The binder covers a surface formed by two short helical stretches, their adjoining loops and the C-terminal region of the target, an FCP1 homology domain-containing protein from Bacteroidota. The sequence used may represent a single domain of that protein.

Target sequence: MLIFLDIDGVMAPANSWKRPEFLSDGFPAFSHRATQALQRIISETSADIVLTTSHKSNYSVEEWKNIFAIRKLKTNKITRLTENTNHSSRKEEILNWFNSNTVFEDFIIIDDDKSLNSLPELLKMNLIQTSAAVGLTDEIASEALALLEKKHIHLHNSTV

The starting design is a three-helix minibinder of 64 residues: QSREEAIRLIRRLAEAIQRMREHGVEGDEEEANQLQRLVLEVATEETVREFQAEQRSWREIAAR

Modelled complex:
Amino acid sequence: MLIFLDIDGVMAPANSWKRPEFLSDGFPAFSHRATQALQRIISETSADIVLTTSHKSNYSVEEWKNIFAIRKLKTNKITRLTENTNHSSRKEEILNWFNSNTVFEDFIIIDDDKSLNSLPELLKMNLIQTSAAVGLTDEIASEALALLEKKHIHLHNSTV
Amino acid sequence: QSREEAIRLIRRLAEAIQRMREHGVEGDEEEANQLQRLVLEVATEETVREFQAEQRSWREIAAR
């Protein structure tokens, strides 16, 4: 199971008049609510993370594991979209990933980016769009888990 | 007709993915990715749900 995960507007909600709190690693704190919600999704699904955030290329995969660990998130595998050198929209970045990667498992996309409203239907069916001011919540985590239970697309006949 | 074509592409993609999971053939990965790109262009929520319903029906028949 894959989570295409944004950070800004998801784990770190936008608040234009408040300075972000930074932790010892120099990266902004996650909201406590978003941290609990993401941990619940990961714990119930054993999901791996594909980072979509604009910060994805500023840190190595090992550094990202440490960023999550310092914020008390237990994660499985972490990968990233390729570096966005072409000023692509978030939609284009995700489509480019799918053009080079065949998805063998269930996935969700958790992101606040408005370009994602024009994703192809197969991808849009798995989109969990946040409000940038609110970010990821337990209610949104319940929506994501319900989506996965319905299984909008199963391209394989996998069992335990 | 267009709907039927989308469902055929989804089925071909599902079959290619299944072969890769069972046998691990390298050439199948590129074929599956090409099929995925085509499916992304033509499939709708309705065609996906119709394919899923078809799969459930086949599983019920096979279980008898």
């Amino acid at each position: 199971m894959l989570i295409f995960l944004d950070i800004d507007g998801v784990m770190a909600p936008a608040n234009s008049w408040k300075r972000p709190e930074f932790l010892s690693d120099g990266f902004p704190a996650f909201s406590h609510r978003a941290t609990q919600a993401l941990q619940r999704i990961i714990s119930e699904t054993s999901a791996d993370i594909v980072l979509t955030t604009s910060h994805k290329s500023n840190y190595s995969v090992e550094e990202w594991k440490n960023i999550f660990a310092i914020r008390k998130l237990k994660t499985n595998k972490i990968t990233r979209l390729t570096e966005n050198t072409n000023h692509s929209s978030r939609k284009e970045e995700i489509l480019n990933w799918f053009n080079s990667n065949t998805v063998f498992e269930d996935f969700i996309i958790i992101d606040d980016d408005k370009s994602l409203n024009s994703l192809p239907e197969l991808l849009k069916m798995n989109l969990i769009q946040t409000s940038a001011a609110v970010g990821l919540t337990d209610e949104i985590a319940s929506e994501a888990l319900a989506l996965l239970e319905k299984k909008h697309i199963h391209l394989h006949n996998s069992t335990v | 007709q267009s709907r039927e074509e989308a469902i055929r592409l989804i089925r071909r993609l599902a079959e290619a993915i299944q072969r890769m999971r069972e046998h691990g053939v390298e050439g199948d990965e590129e074929e599956a990715n090409q099929l995925q790109r085509l499916v992304l262009e033509v499939a709708t929520e309705e065609t996906v749900r119709e394919f899923q319903a078809e799969q459930r029906s086949w599983r019920e028949i096979a279980a008898r």

All complexes described here are modelled, and the binding outcomes are predictions drawn from them rather than measurements. Each mutant is made from, and compared with, the best design so far, called the parent sequence. Swaps are always in the binder, and residues numbered 98 or higher always belong to the target.

In the starting model, helix 1 lies against target T102, F104, L155 and H156. Helix 2 makes hydrogen bonds along target F98–V103 and rests on L122 and L123, while helix 3 reaches E121, L122, M125 and K151–I153.

The model suggests that E60→A leaves affinity for the target about where it was. E60, in helix 3, has no steady partner on the target, so its removal presumably costs little, although the mutant cannot be placed reliably enough to check. The parent sequence is unchanged.

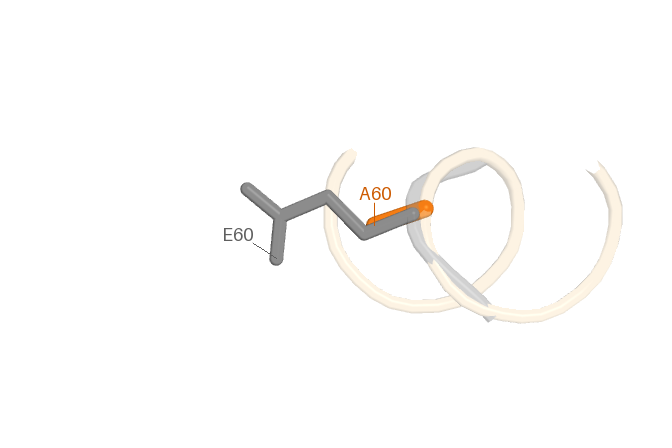
E60→A, with the old side chain in gray and the new in orange; target residues, blue in the close-ups, are too distant to appear here. Each close-up shows one of several predicted models, with close polar atoms joined by dashes; the text goes by what most predictions agree on, which may be fewer bonds.

The combined I10→V, A14→D, E45→F and R59→N change seems to hurt predicted binding. In the parent sequence, A14 rests against target L155 and I10 grazes it, E45 lies on M125 near the like-charged E121, and R59 just reaches N157. The mutant has no dependable pose. An aspartate beside the nonpolar L155 is a plausible liability, but its effect cannot be separated from the others, and none of the swaps is kept.

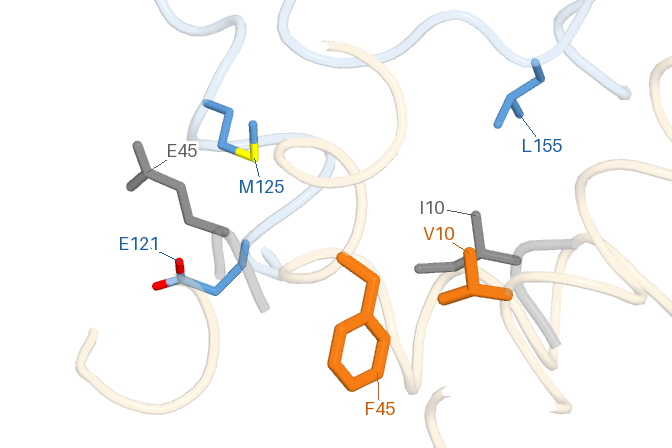
E45→F and I10→V, laid onto the parent pose, with target E121, M125 and L155.

For A14→F, R37→H, T44→R and R49→L together, the prediction is that binding worsens. R37, in helix 2, normally lies along target N99 and hydrogen-bonds to its backbone. A14 meets L155, while T44 and R49 only brush E121 and H152, respectively. Histidine may be too short to replace the arginine, or phenylalanine too large for the alanine site, but the mutant's placement is too uncertain to tell. The parent sequence stands.

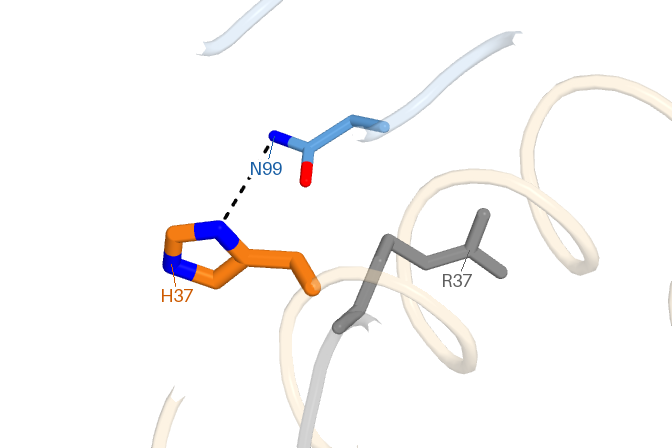
R37→H beside target N99.

Modelling suggests that I17→Q, V39→A, E45→P and E60→A leave affinity higher than before. In helix 1, I17 makes nonpolar contacts with target T102, F104 and L155; Q17 stays against F104 and adds a hydrogen bond to the V103 backbone. At the start of helix 3, P45 rests on target E121, where glutamate brought two negative charges together. A39 retains only a light touch on L122. Elsewhere, R21 moves from H156 to F104, and L13 leaves L155. The new hydrogen bond and the relief of repulsion are both likely contributors, though neither is isolated. All four swaps enter the parent sequence.

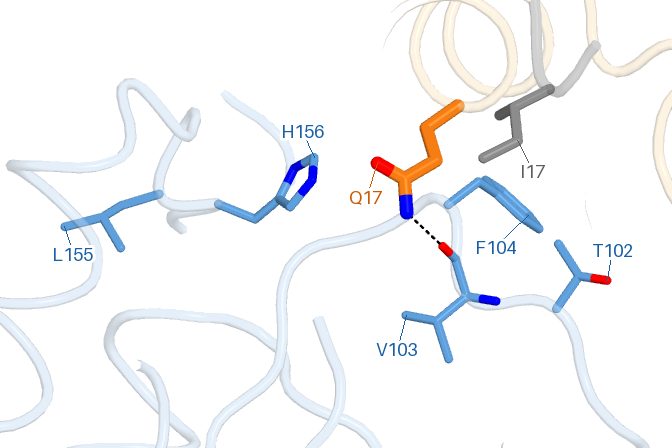
I17→Q among target T102, V103, F104, L155 and H156.

The R59→L change seems to do little to predicted binding. In this parent, R59 of helix 3 lies against target H152 and hydrogen-bonds to it, whereas leucine settles on H154. One contact may roughly compensate for the other, and R59 is retained.

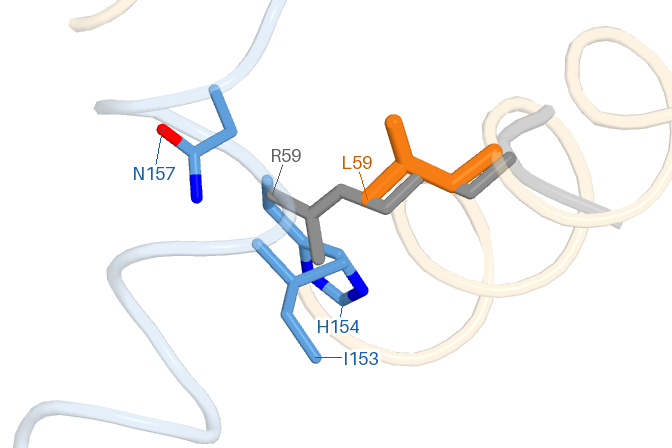
R59→L, with the parent laid onto the mutant pose, near target I153, H154 and N157.

With A43→L and T44→W, predicted binding worsens sharply. Both positions lie in the loop between helices 2 and 3, where A43 sits against target L122 and T44 skims E121. No reliable complex emerges for the mutant. Two bulky side chains may overcrowd a turn that approaches the target closely, and the pair is discarded.

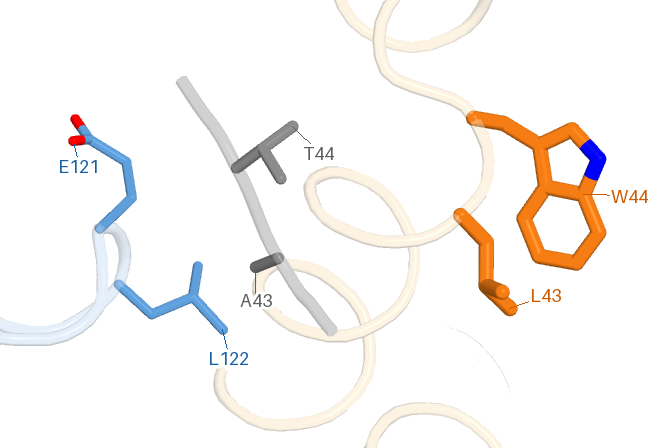
A43→L and T44→W, laid onto the parent pose, with target E121 and L122.

The model suggests that Q17→R, R21→M, N33→Q and P45→E leave affinity far lower than before. In the parent sequence, Q17 and R21 hydrogen-bond to the backbone of target V103 and F104, respectively, N33 bonds to T102, and P45 touches E121. The mutant cannot be positioned with confidence. It alters three hydrogen-bonding residues and returns a negative charge to the vicinity of E121, any of which could contribute. The swaps are dropped.

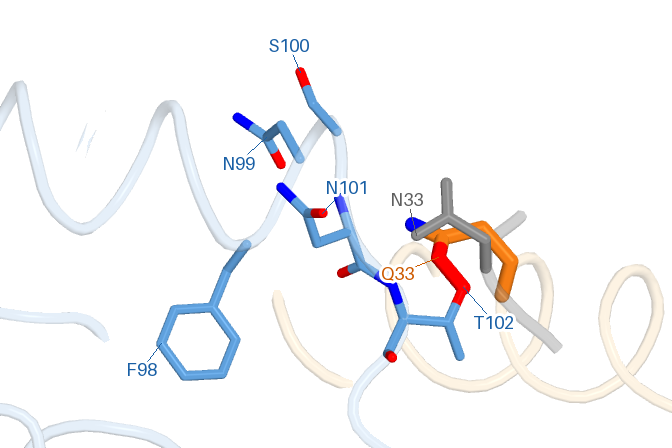
N33→Q beside target F98, N99, S100, N101 and T102.

The N33→L change seems to help predicted binding. Asparagine at this helix 2 position hydrogen-bonds to target T102, while leucine lies across S100, N101 and T102; R59 also picks up a contact with I153. Even polar residues offer carbon surface, and leucine probably covers it without the cost of stripping water from an amide. L33 is carried forward.

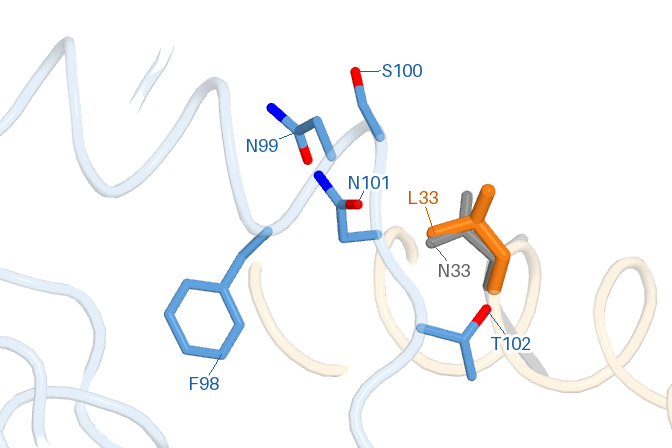
N33→L beside target F98, N99, S100, N101 and T102.

For A6→I and V48→I, the computed result is that binding improves. V48, in helix 3, contacts target E121 and M125, and the slightly larger isoleucine reaches L122 as well, although L33 eases away from T102. Position 6 has no steady target contact with either side chain. Better filling of the L122–M125 patch is the more direct explanation, but an effect of I6 on the binder's own fold is not excluded. Both swaps are adopted.

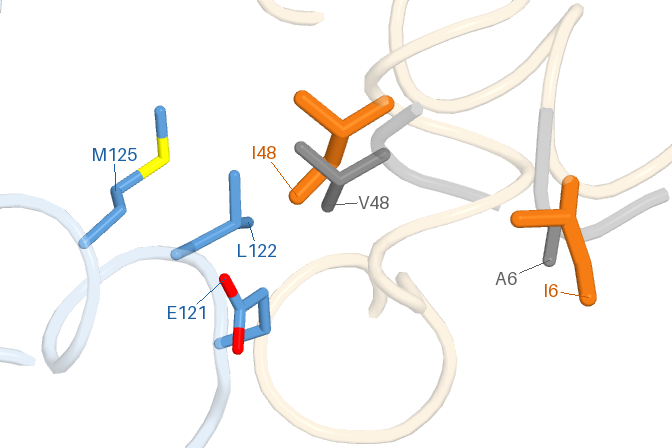
V48→I and A6→I, with target E121, L122 and M125.

According to the model, P45→A and Q55→R leave affinity about where it was. Alanine meets target E121 as proline does, which hints that a small uncharged residue may suffice there. Farther along helix 3, Q55 rests on L155, whereas arginine only grazes H154. The parent sequence keeps P45 and Q55.

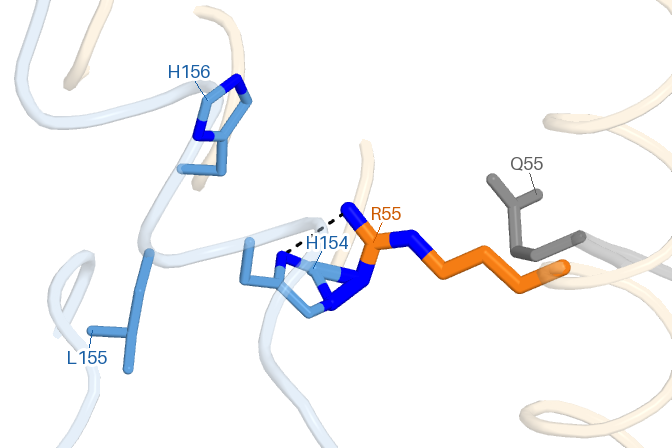
Q55→R near target H154, L155 and H156.

The paired R37→S and R59→V change appears to hurt modelled binding. Serine loses the arginine's hydrogen bond to the target N99 backbone and scarcely reaches that residue. V59 gains a contact with N157, where R59 now has no steady partner, and A32 and the L33 backbone engage T102. These gains apparently fail to offset the loss at N99, though the swaps are not tested apart. Neither is kept.

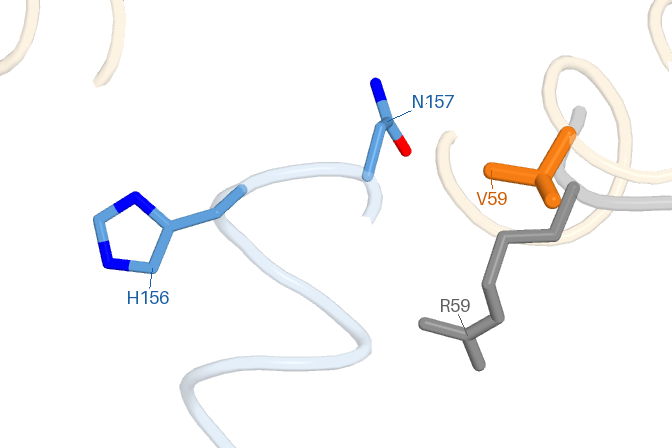
R59→V near target H156 and N157.

When Q18→V and R21→M are made in helix 1, predicted binding worsens. Valine trades faint contacts with target L155, S158 and T159 for closer ones with H154 and H156. The methionine side chain cannot reproduce the hydrogen bond from R21 to the F104 backbone, and it hardly touches that residue. The weakened hold on F104 is the likelier cause, and the parent sequence remains.

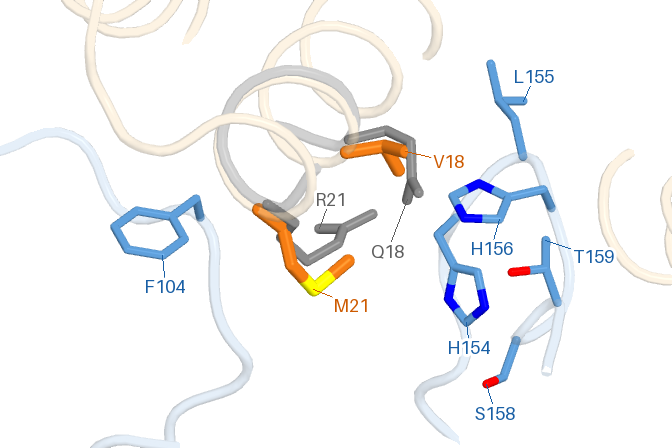
Q18→V and R21→M, with target F104, H154, L155, H156, S158 and T159.

The model suggests that A39→M leaves affinity far lower than before. Both side chains at this helix 2 position only skim target L122, but with methionine the binder shifts on the target. L40 gains a contact with L122, and A32 and the L33 backbone gain contacts with T102, so the contacts alone do not explain the loss. The long side chain may disturb how the helices seat. A39 stays.

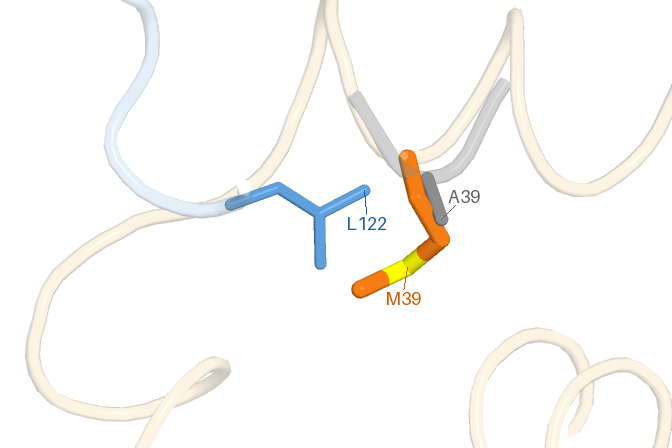
A39→M beside target L122.

The Q55→Y and W58→E change seems to make little difference to predicted binding. Tyrosine preserves the contact with target L155, extends onto H154 and hydrogen-bonds to its backbone, while glutamate gives up the tryptophan's marginal contact with H156. The L33 backbone also bonds to T102. The added contacts bring no evident advantage, and the mutant is set aside.

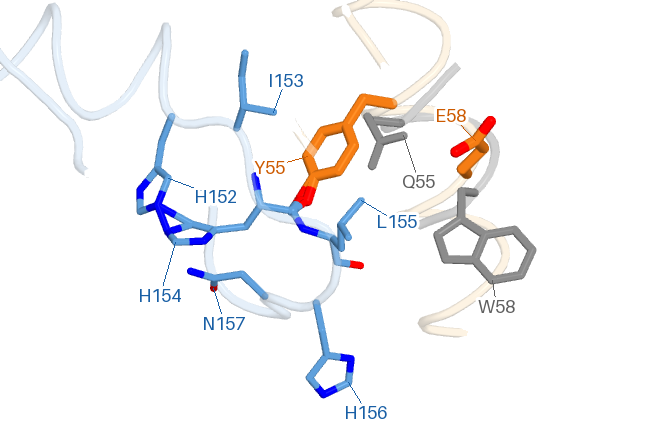
Q55→Y and W58→E along target H152–N157.

For R59→Q, the prediction is that binding holds. Glutamine replaces an unengaged arginine, lies against target I153 and H154, and hydrogen-bonds to the H154 backbone; L33 also engages T102 more closely. The target's C-terminal region may be too mobile to reward extra contacts. The parent sequence is unchanged.

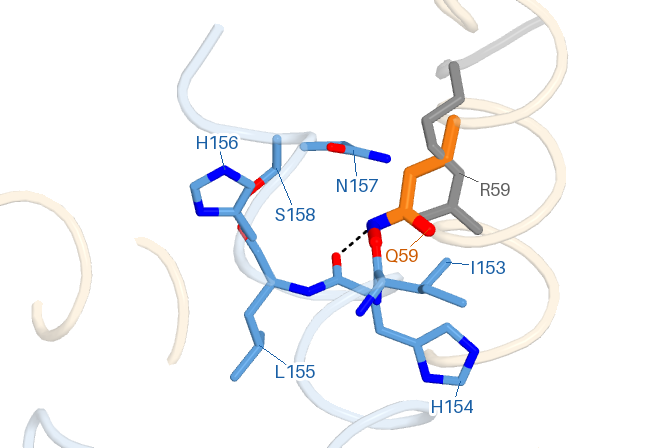
R59→Q along target I153–S158.

Modelling indicates that V25→P and W58→E leave affinity higher than before. Proline, in the loop after helix 1, rests on target F104 just as valine does, and E58 again loses a slight contact with H156. These contacts do not account for the gain. Proline may stiffen the loop, and glutamate may suit an exposed site better than tryptophan. W58→E brings no net gain alongside Q55→Y, but neither of the present swaps is tested alone. Both are carried forward.

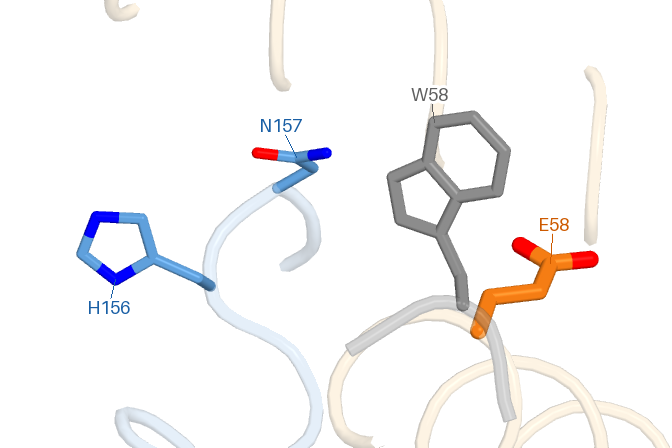
W58→E near target H156 and N157.

The I48→K change seems to hurt predicted binding severely. Isoleucine sits against target E121, L122 and M125, and with lysine the model finds no trustworthy pose. Although E121 offers an opposite charge, the cost of burying an amino group against leucine and methionine probably dominates. I48 is retained.

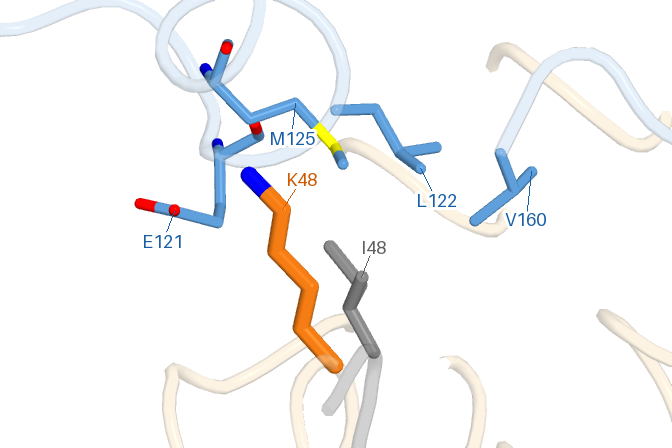
I48→K, laid onto the parent pose, with target E121, L122, M125 and V160.

With L33→H and Q36→L, computed binding worsens greatly. In the parent sequence, L33 covers target S100–T102 and bonds to T102 through its backbone, while Q36 hydrogen-bonds to the backbone of F98, N101 and V103. The mutant has no well-defined placement. A leucine side chain cannot make the bonds of Q36, which is a likely cause, though histidine may also fit poorly at position 33. Both swaps are rejected.

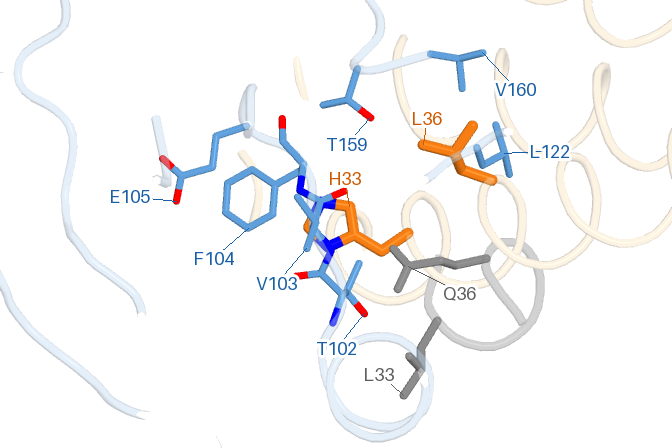
L33→H and Q36→L, laid onto the parent pose, with target T102–E105, L122 and V160.

The best design overall carries A6→I, I17→Q, V25→P, N33→L, V39→A, E45→P, V48→I, W58→E and E60→A. It is predicted to bind far better than the starting design, and its interface is modelled with confidence.

Final sequence: QSREEIIRLIRRLAEAQQRMREHGPEGDEEEALQLQRLALEVATPETIREFQAEQRSERAIAAR

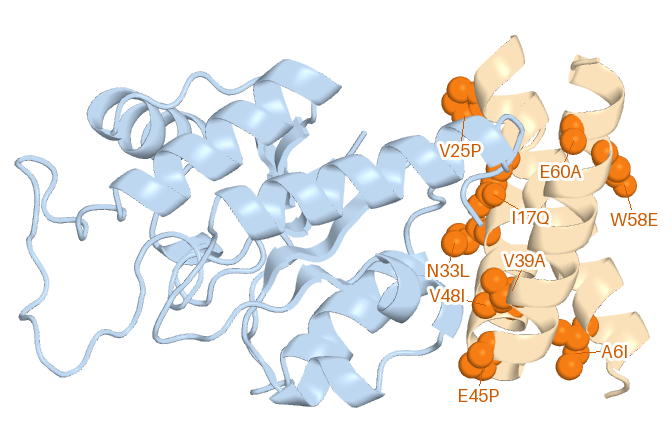
The final complex, with the target in pale blue, the binder in pale orange and side chains that differ from the start as orange spheres.

The predictions favor a binder that reaches the exposed backbone of target F98–F104 with long hydrogen-bonding side chains: glutamine at positions 17 and 36, and arginine at 21 and 37. Nonpolar residues surround these bonds, with M20 and P25 on target F104 and leucine at position 33 across S100–T102. The neighboring patch, target P120–M125, favors aliphatic side chains at positions 40 and 48, small ones at 39 and 43, and a compact uncharged residue at 45, opposite E121.

The models disfavor a lysine at position 48 and a methionine at 39. Less directly, because the evidence comes from combined swaps, they argue against bulk in the 43–44 loop, an acid beside target E121, and loss of the hydrogen-bonding side chains at 21, 36 and 37. Extra contacts from positions 55 and 59 to the target's C-terminal region bring little predicted benefit.